The target is a bacterial protein containing a cyclic nucleotide-binding domain. Its site is a mostly helical surface, where nonpolar side chains lie among several glutamates, and the binder is a helical miniprotein of 79 residues.

Target sequence: MTPSEKIFSLKGILPFNRLRDSELILIAEITKYRSYAPGEKITSAGRILPKLYITIDGELTAEGPENGEKFPVPQVFGVESLLMDHPIIHSLSASEPGGANCLLINKGHFFTIMYECPELVIGFAETINYSPRIFFQILE

Starting binder sequence: GRDRMERVNAAVEELIGMLEHDPLSDRSMKVIIALAVFWLDRLAEDLEEAGDPSLAGIEAARNRLAERVQAIIDDFEAR

A model of the two together, with the target as the first chain:
Amino acid sequence: MTPSEKIFSLKGILPFNRLRDSELILIAEITKYRSYAPGEKITSAGRILPKLYITIDGELTAEGPENGEKFPVPQVFGVESLLMDHPIIHSLSASEPGGANCLLINKGHFFTIMYECPELVIGFAETINYSPRIFFQILE
Amino acid sequence: GRDRMERVNAAVEELIGMLEHDPLSDRSMKVIIALAVFWLDRLAEDLEEAGDPSLAGIEAARNRLAERVQAIIDDFEAR
């Protein structure tokens, strides 16, 4: 995926749509593109999520450990786990039948971009405020 | 630089405004507080290591956040 394609995709995604072009260039440089096949497992429940997941096409699914309840995952996912080193309570996989295409940010780069792009912190706070479901054990 | 610190201060004030005025669940509030604290602590650590004079501004921002968070906690406990 070219840097220009990454920048175009990011401009449509909260919180990255808050960024200037120079900042989007930085984000494009640190992100890794990954395509997940339908049903491909990404991580197991009880693990600390190692990356921020930005879904640019398709969908990720979370599945609960007890009753098998499944949820679509927000387009930007992993902020809470990366911030607090807390395990997720759901397993994560690419949805069926379409799979998912993602931009991935490792933990070190995640903190770097918040330092370089203070507006992202506000944007992440906004996405947390409107998150419909709890995917993490934060107060354990 | 100076442009960076102005942006940091603006972000801190906006986060404080969210914590004080937005209709937040207890969970959302705790996560947003954690976001702000980890962000400012990491920024302070990096500035301290670099010997950057902007550290004082970040420490002031941390203190403002801490005061407003404590006031929010006190208000909840009074209910």

The binder begins with helices 1 and 2 against the target's Leu83, Met84 and the stretch from Phe111 to Asn129. All structures here are computed, and every verdict on binding comes from a prediction about the interface, with nothing measured. Each design makes replacements in the template, the best binder so far, and is compared with it.

## Design 1

What does K30I do in helix 2?

Prediction: The calculation favors it, and it becomes the template. Lys30 lies against the target's Leu139, whereas Ile30 only grazes the target's Met84. Elsewhere, binder Ile32 gains target Ile128 and binder Leu35 gains target Met114, while binder Phe38 and Leu47 each lose a contact. The benefit may come from helix 2 settling differently.

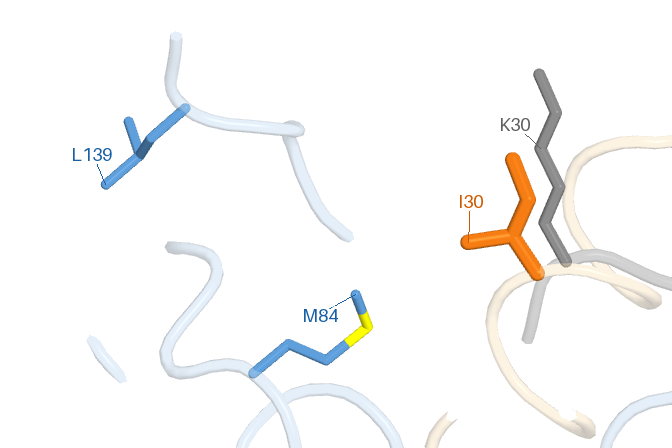
K30I near Met84 and Leu139, with the old side chain gray, the new one orange and target residues blue. Each close-up shows one of several predicted models, with close polar atoms joined by dashes; only those that persist from model to model count as bonds in the text.

## Design 2

How does E14I + M18F, in helix 1, compare?

Prediction: This pair is strongly disfavored, with no reliable placement on the target. In the template, Glu14 touches the target's Ile122 and sits near the like charge of its Glu126, while Met18 covers its Ala125 and Glu126. Both new side chains are less flexible and may fit poorly, but their effects cannot be separated.

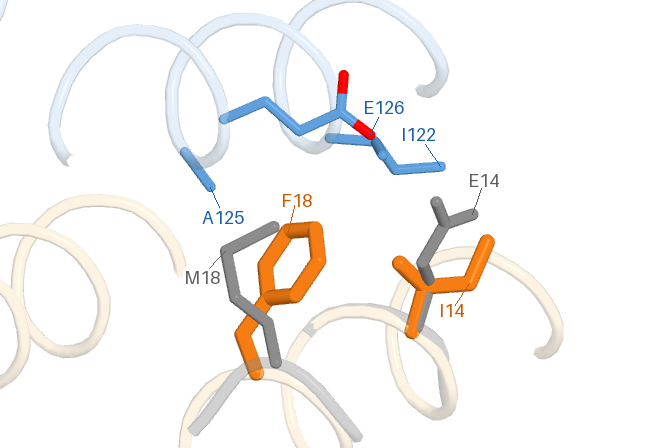
E14I + M18F beside the target's Ile122, Ala125 and Glu126.

## Design 3

What comes of V31I + L35F in helix 2?

Prediction: The design is disfavored. Ile31 keeps the contacts of Val31 with the target's Glu80 and Ile128. Phe35 reaches the target's Val79 and Ile128 but gives up Val121 and Ala125, which Leu35 touches, and binder Ile32 loses target Ile128. The added bulk may disturb the fit along this nonpolar patch.

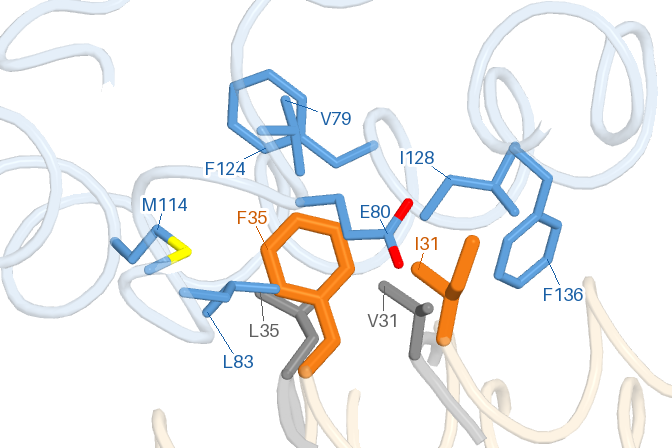
V31I + L35F among target residues including Val79, Glu80, Leu83, Phe124 and Ile128.

## Design 4

How does E14L + L24Q, in helix 1 and the following loop, fare?

Prediction: The calculation strongly disfavors it and finds no dependable pose. Leu14 removes an acid beside the target's Ile122 and Glu126, and Gln24 puts a polar group where Leu24 rests on the target's Asn129. Any relief of charge repulsion appears insufficient, though either replacement could cause the drop.

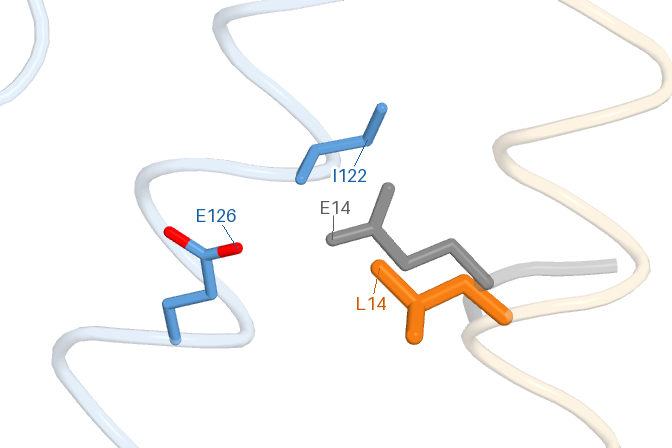
E14L beside the target's Ile122 and Glu126.

## Design 5

What happens with V8I + L15W + R27V, across helices 1 and 2?

Prediction: The combination is heavily disfavored, and its position on the target is uncertain. Val8 and Leu15 sit on the target's Pro118 and Ile122 respectively, and both grow. Arg27 forms a salt bridge with the target's Glu80, hydrogen bonds to its Phe136 backbone and touches its Ile134 and Ile138. Valine's side chain can make neither polar interaction, so lost pairing and crowding are both plausible causes.

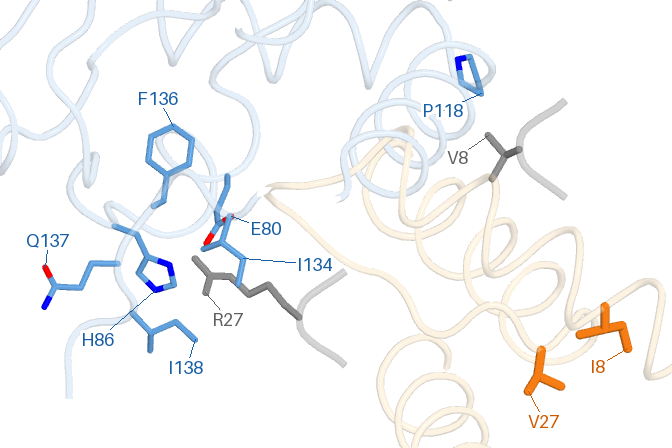
V8I + R27V laid onto the template's pose, near target residues including Glu80, Pro118, Ile134 and Phe136.

## Design 6

What is the effect of M18A + I30V + F38H on helices 1 and 2?

Prediction: It is strongly disfavored, yielding no trustworthy complex. Ala18 shortens a side chain that reaches the target's Ala125 and Glu126, and Val30 trims one that hardly meets the target. His38 puts a more polar ring where Phe38 meets the target's Leu83 and Phe111. The outcome cannot be pinned on any one of them.

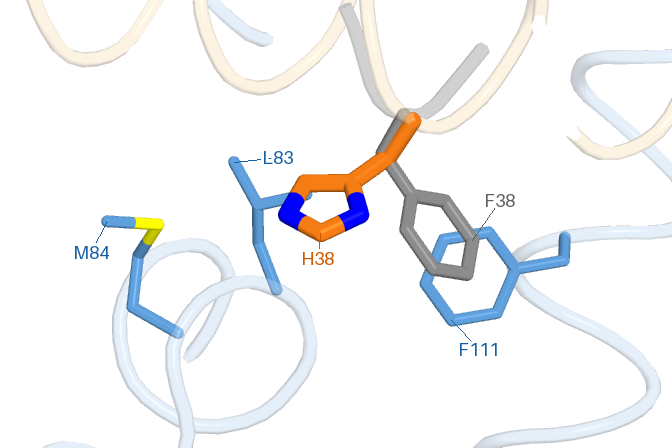
F38H near the target's Leu83, Met84 and Phe111.

## Design 7

Where does E14D + S28P, in helices 1 and 2, leave the binder?

Prediction: The calculation disfavors it by a wide margin and cannot place it confidently. Asp14 keeps the negative charge, with less reach toward the target's Ile122. Ser28 only brushes the target's Ile128 and Asn129, but proline removes its hydroxyl and backbone NH, which could disturb the early part of helix 2.

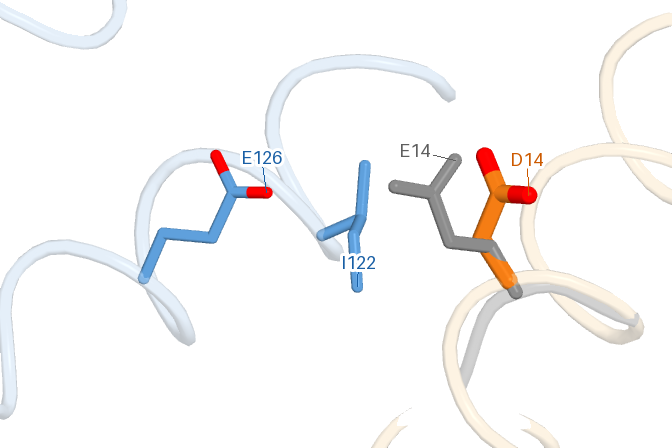
E14D beside the target's Ile122 and Glu126.

## Design 8

How does helix 2 take I30K + I32V + L43A?

Prediction: This design is favored and becomes the template. Lysine returns to position 30, now without a lasting target contact. The smaller Val32 still touches the target's Ala125 and Ile128, and Ala43 still touches its Tyr115. Binder Leu47 regains Tyr115, while binder Met18 loses target Glu126. Trimming may let the helix sit more comfortably, and the gain evidently does not require Ile30.

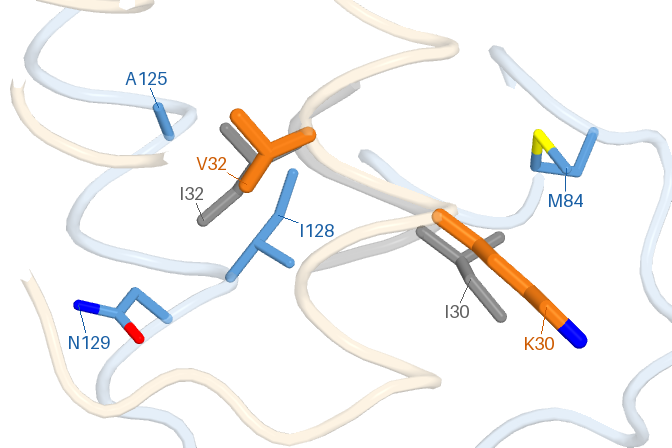
I30K + I32V near the target's Met84, Ala125, Ile128 and Asn129.

## Design 9

What does R42L do by itself in helix 2?

Prediction: The replacement is sharply disfavored, leaving no credible pose. In the template, Arg42 lies against the target's Phe111. Arginine offers a long chain and a flat, charged end that can suit an aromatic ring. Leucine may lack the reach or the charge, though this contact alone does not explain so large a drop.

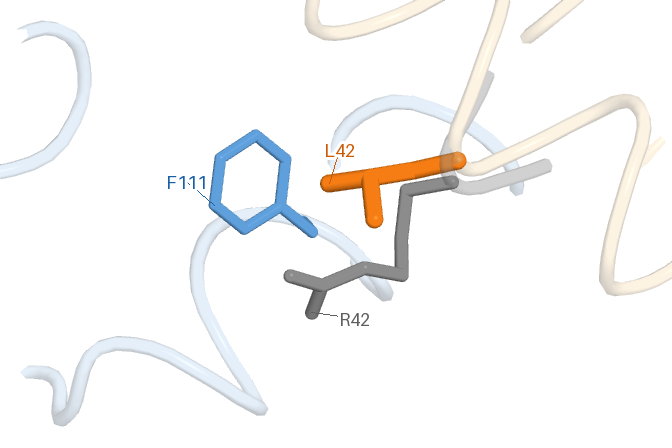
R42L laid onto the template's pose beside the target's Phe111.

## Design 10

What follows from V31G + F38G in helix 2?

Prediction: The pair is favored by the calculation and is carried forward as the template. Val31 touches the target's Glu80 and Ile128, and Phe38 its Leu83 and Phe111; the glycines only skim Ile128 and Phe111. Meanwhile, binder Ser28 gains a hydrogen bond to target Asn129 and binder Leu35 reaches Ile128, though binder Arg27 loses target Phe136 and Ile138. Glycine usually destabilizes helices, but removing bulk may allow a closer fit here.

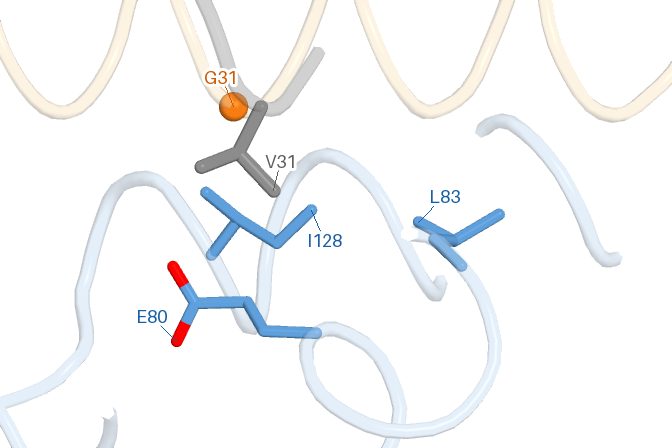
V31G near the target's Glu80, Leu83 and Ile128.

## Design 11

How does R7W + R27K, in helices 1 and 2, turn out?

Prediction: It is strongly disfavored, and no pose is convincing. Arg7 forms salt bridges with the target's Glu23 and Glu119, which tryptophan cannot do. Lys27 keeps a positive charge but is shorter than Arg27, which pairs with the target's Glu80. Weaker pairing with these acids is a likely explanation, although neither replacement is tested alone.

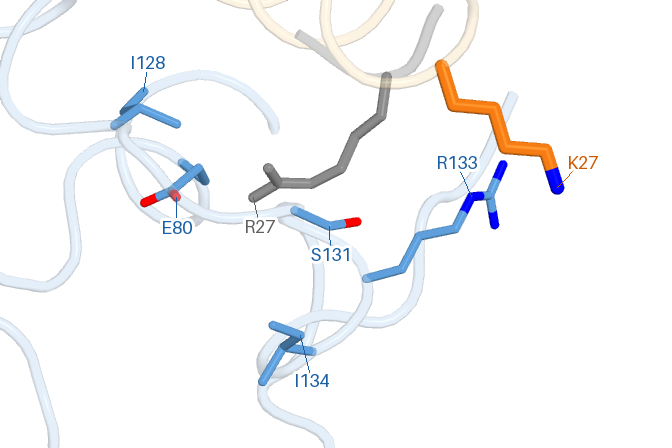
R27K near target residues including Glu80, Ile128 and Ile134.

## Design 12

What does E14Q do by itself in helix 1?

Prediction: The calculation is essentially indifferent, and the template stays. Gln14 touches the target's Ile122 just as Glu14 does. The two have nearly the same shape, which suggests that the charge matters little in this template.

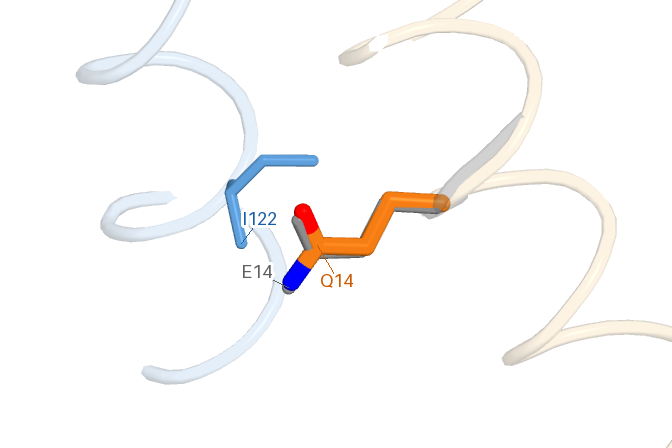
E14Q beside the target's Ile122.

## Design 13

What results from A34E + W39L + G51N, in helix 2 and the next loop?

Prediction: The design is heavily disfavored. Ala34 rests on the target's Met84, whereas Glu34 only brushes Leu83 and Met84. Trp39 hydrogen bonds to the target's Met114 backbone and packs against Met114, Pro118 and Val121; Leu39 trades all this for the target's Tyr115. Position 51 makes no steady contact either way. Binder Arg42 and Asp46 also gain Tyr115 while Arg4, Ala11 and Val32 lose contacts, suggesting that the binder shifts.

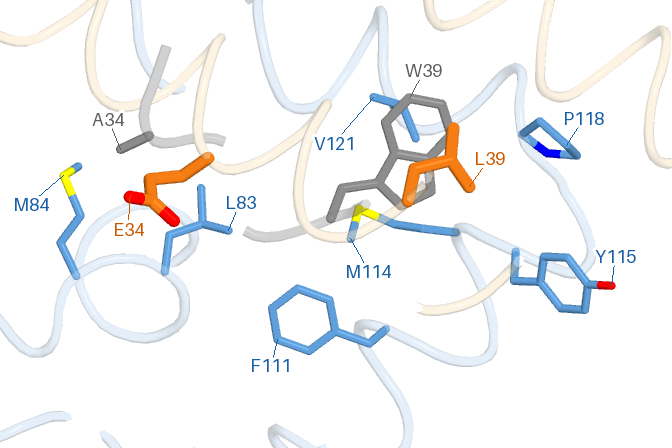
A34E + W39L among target residues including Met84, Met114, Tyr115, Pro118 and Val121.

## Design 14

How does V8P + A43G, in helices 1 and 2, perform?

Prediction: The calculation strongly disfavors it. Pro8 keeps the contact of Val8 with the target's Pro118, but Gly43 scarcely reaches the target's Tyr115, on which Ala43 rests. Binder Arg4 loses both Pro118 and its salt bridge to target Glu116. Proline may distort helix 1, and glycine may trim position 43 too far.

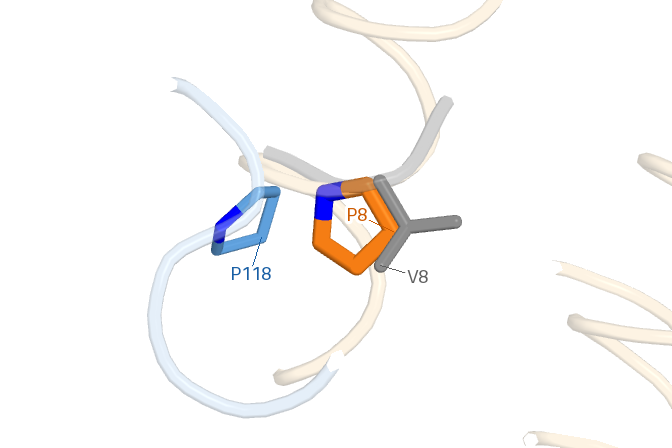
V8P beside the target's Pro118.

## Design 15

What do helices 1 and 2 make of L15E + S28W?

Prediction: This pair is disfavored by a large margin, with no reliable complex. Glu15 puts a charge where Leu15 meets the target's nonpolar Val121 and Ile122. Trp28 substitutes a large ring for the hydroxyl that hydrogen bonds to the target's Asn129. Either mismatch could account for the result.

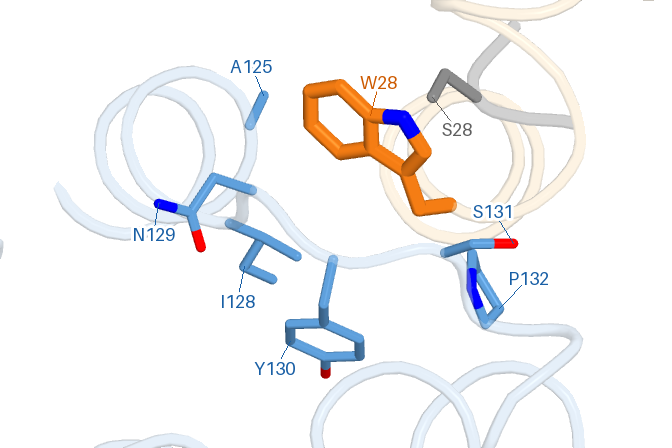
S28W near target residues including Ala125, Ile128 and Asn129.

## Design 16

What does A34E + W39L do with Gly51 left in place?

Prediction: It is strongly disfavored, so the drop in design 13 does not require G51N. Glu34 keeps contact with the target's Met84. Leu39 touches the target's Tyr115 and Val121 but lacks the tryptophan's hydrogen bond and its contacts with Met114 and Pro118. Binder Arg42 moves from target Phe111 to Tyr115. Losing the indole ring is a plausible cause, but the new charge at position 34 may contribute.

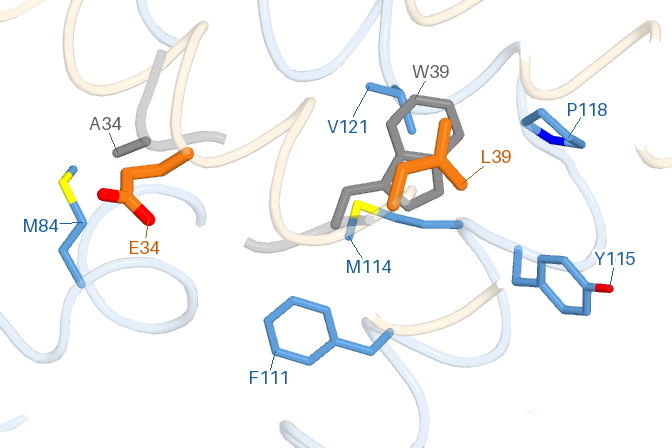
A34E + W39L near target residues including Met84, Phe111, Met114, Tyr115 and Val121.

## Design 17

How does A11G + E14Q + A34V, across helices 1 and 2, compare?

Prediction: The calculation heavily disfavors the trio. Ala11 sits on the target's Pro118 and Ile122, while Gly11 only grazes Ile122. Gln14 keeps its contact. Val34 adds the target's Leu83 to Met84, yet binder Ser28 loses target Asn129. Since E14Q alone changes little, the lost methyl at 11 or the extra bulk at 34 is the likelier cause.

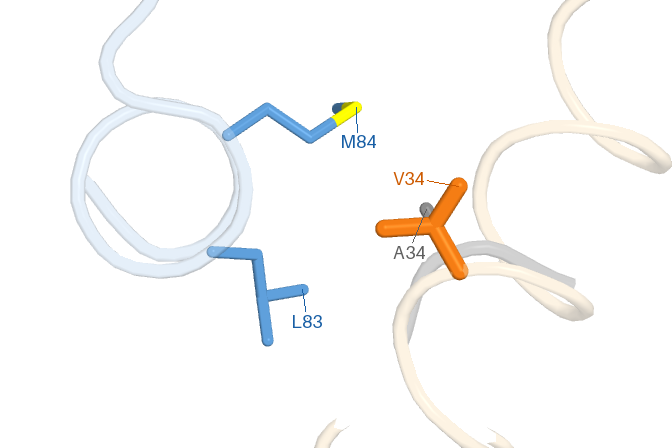
A34V beside the target's Leu83 and Met84.

## Design 18

What is the outcome of A11S + R27A + I58Q, with a replacement in each of helices 1, 2 and 3?

Prediction: It is strongly disfavored and has no dependable pose. Ser11 and Gln58 bring polar groups to nonpolar contacts, those of Ala11 with the target's Pro118 and Ile122 and of Ile58 with its Tyr115. Ala27 cannot keep the salt bridge to the target's Glu80. All three could contribute.

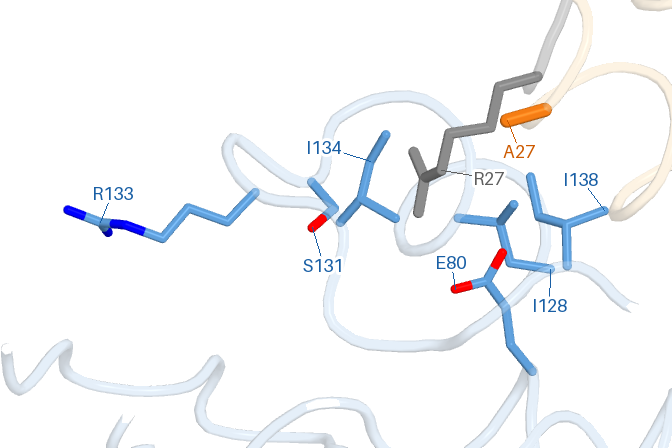
R27A near target residues including Glu80, Ile128 and Ile134.

## What the predictions favor

The best binder is design 10, which the calculation strongly favors over the start and places confidently on the target. It carries V31G + I32V + F38G + L43A, with position 30 back to lysine.

Final binder sequence: GRDRMERVNAAVEELIGMLEHDPLSDRSMKGVIALAVGWLDRAAEDLEEAGDPSLAGIEAARNRLAERVQAIIDDFEAR

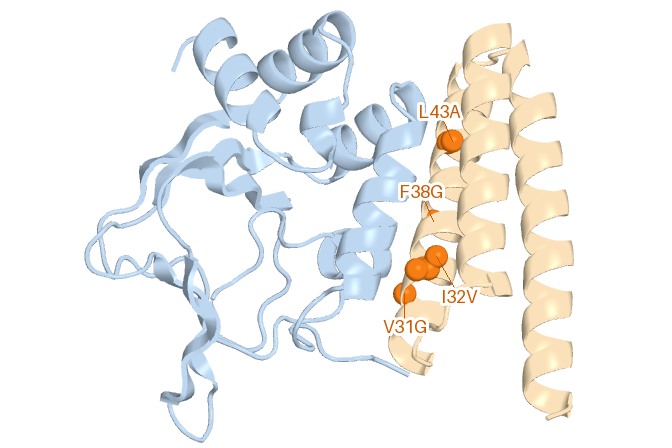
The final complex, with the target pale blue, the binder pale orange and side chains that differ from the start as orange spheres.

The predictions favor a nonpolar center built on binder Leu35 and Trp39. Leucine spans the target's Leu83, Met114, Val121, Phe124, Ala125 and Ile128, while tryptophan combines packing with a hydrogen bond to the Met114 backbone. Binder Val8, Ala11 and Leu15 add nonpolar cover across the target's Pro118, Val121 and Ile122.

Around this center, the favored binder pairs Arg4 with target Glu116, Arg7 with target Glu23 and Glu119, and Arg27 with target Glu80. Its Ser28 hydrogen bonds to target Asn129, and its Arg42 lies on target Phe111. Only Arg42 is tested alone among these, so support for the others is less direct. Binder position 14 accepts glutamate or glutamine.

Elsewhere on helix 2, the predictions favor small residues: glycine at 31 and 38, valine at 32, and alanine at 34 and 43. They point away from R42L and, within combined replacements, from added bulk at 31, 34 and 35, polar groups at 11 and 15, prolines in the helices, glycine at 11 or 43, and the loss of Arg27 or Trp39.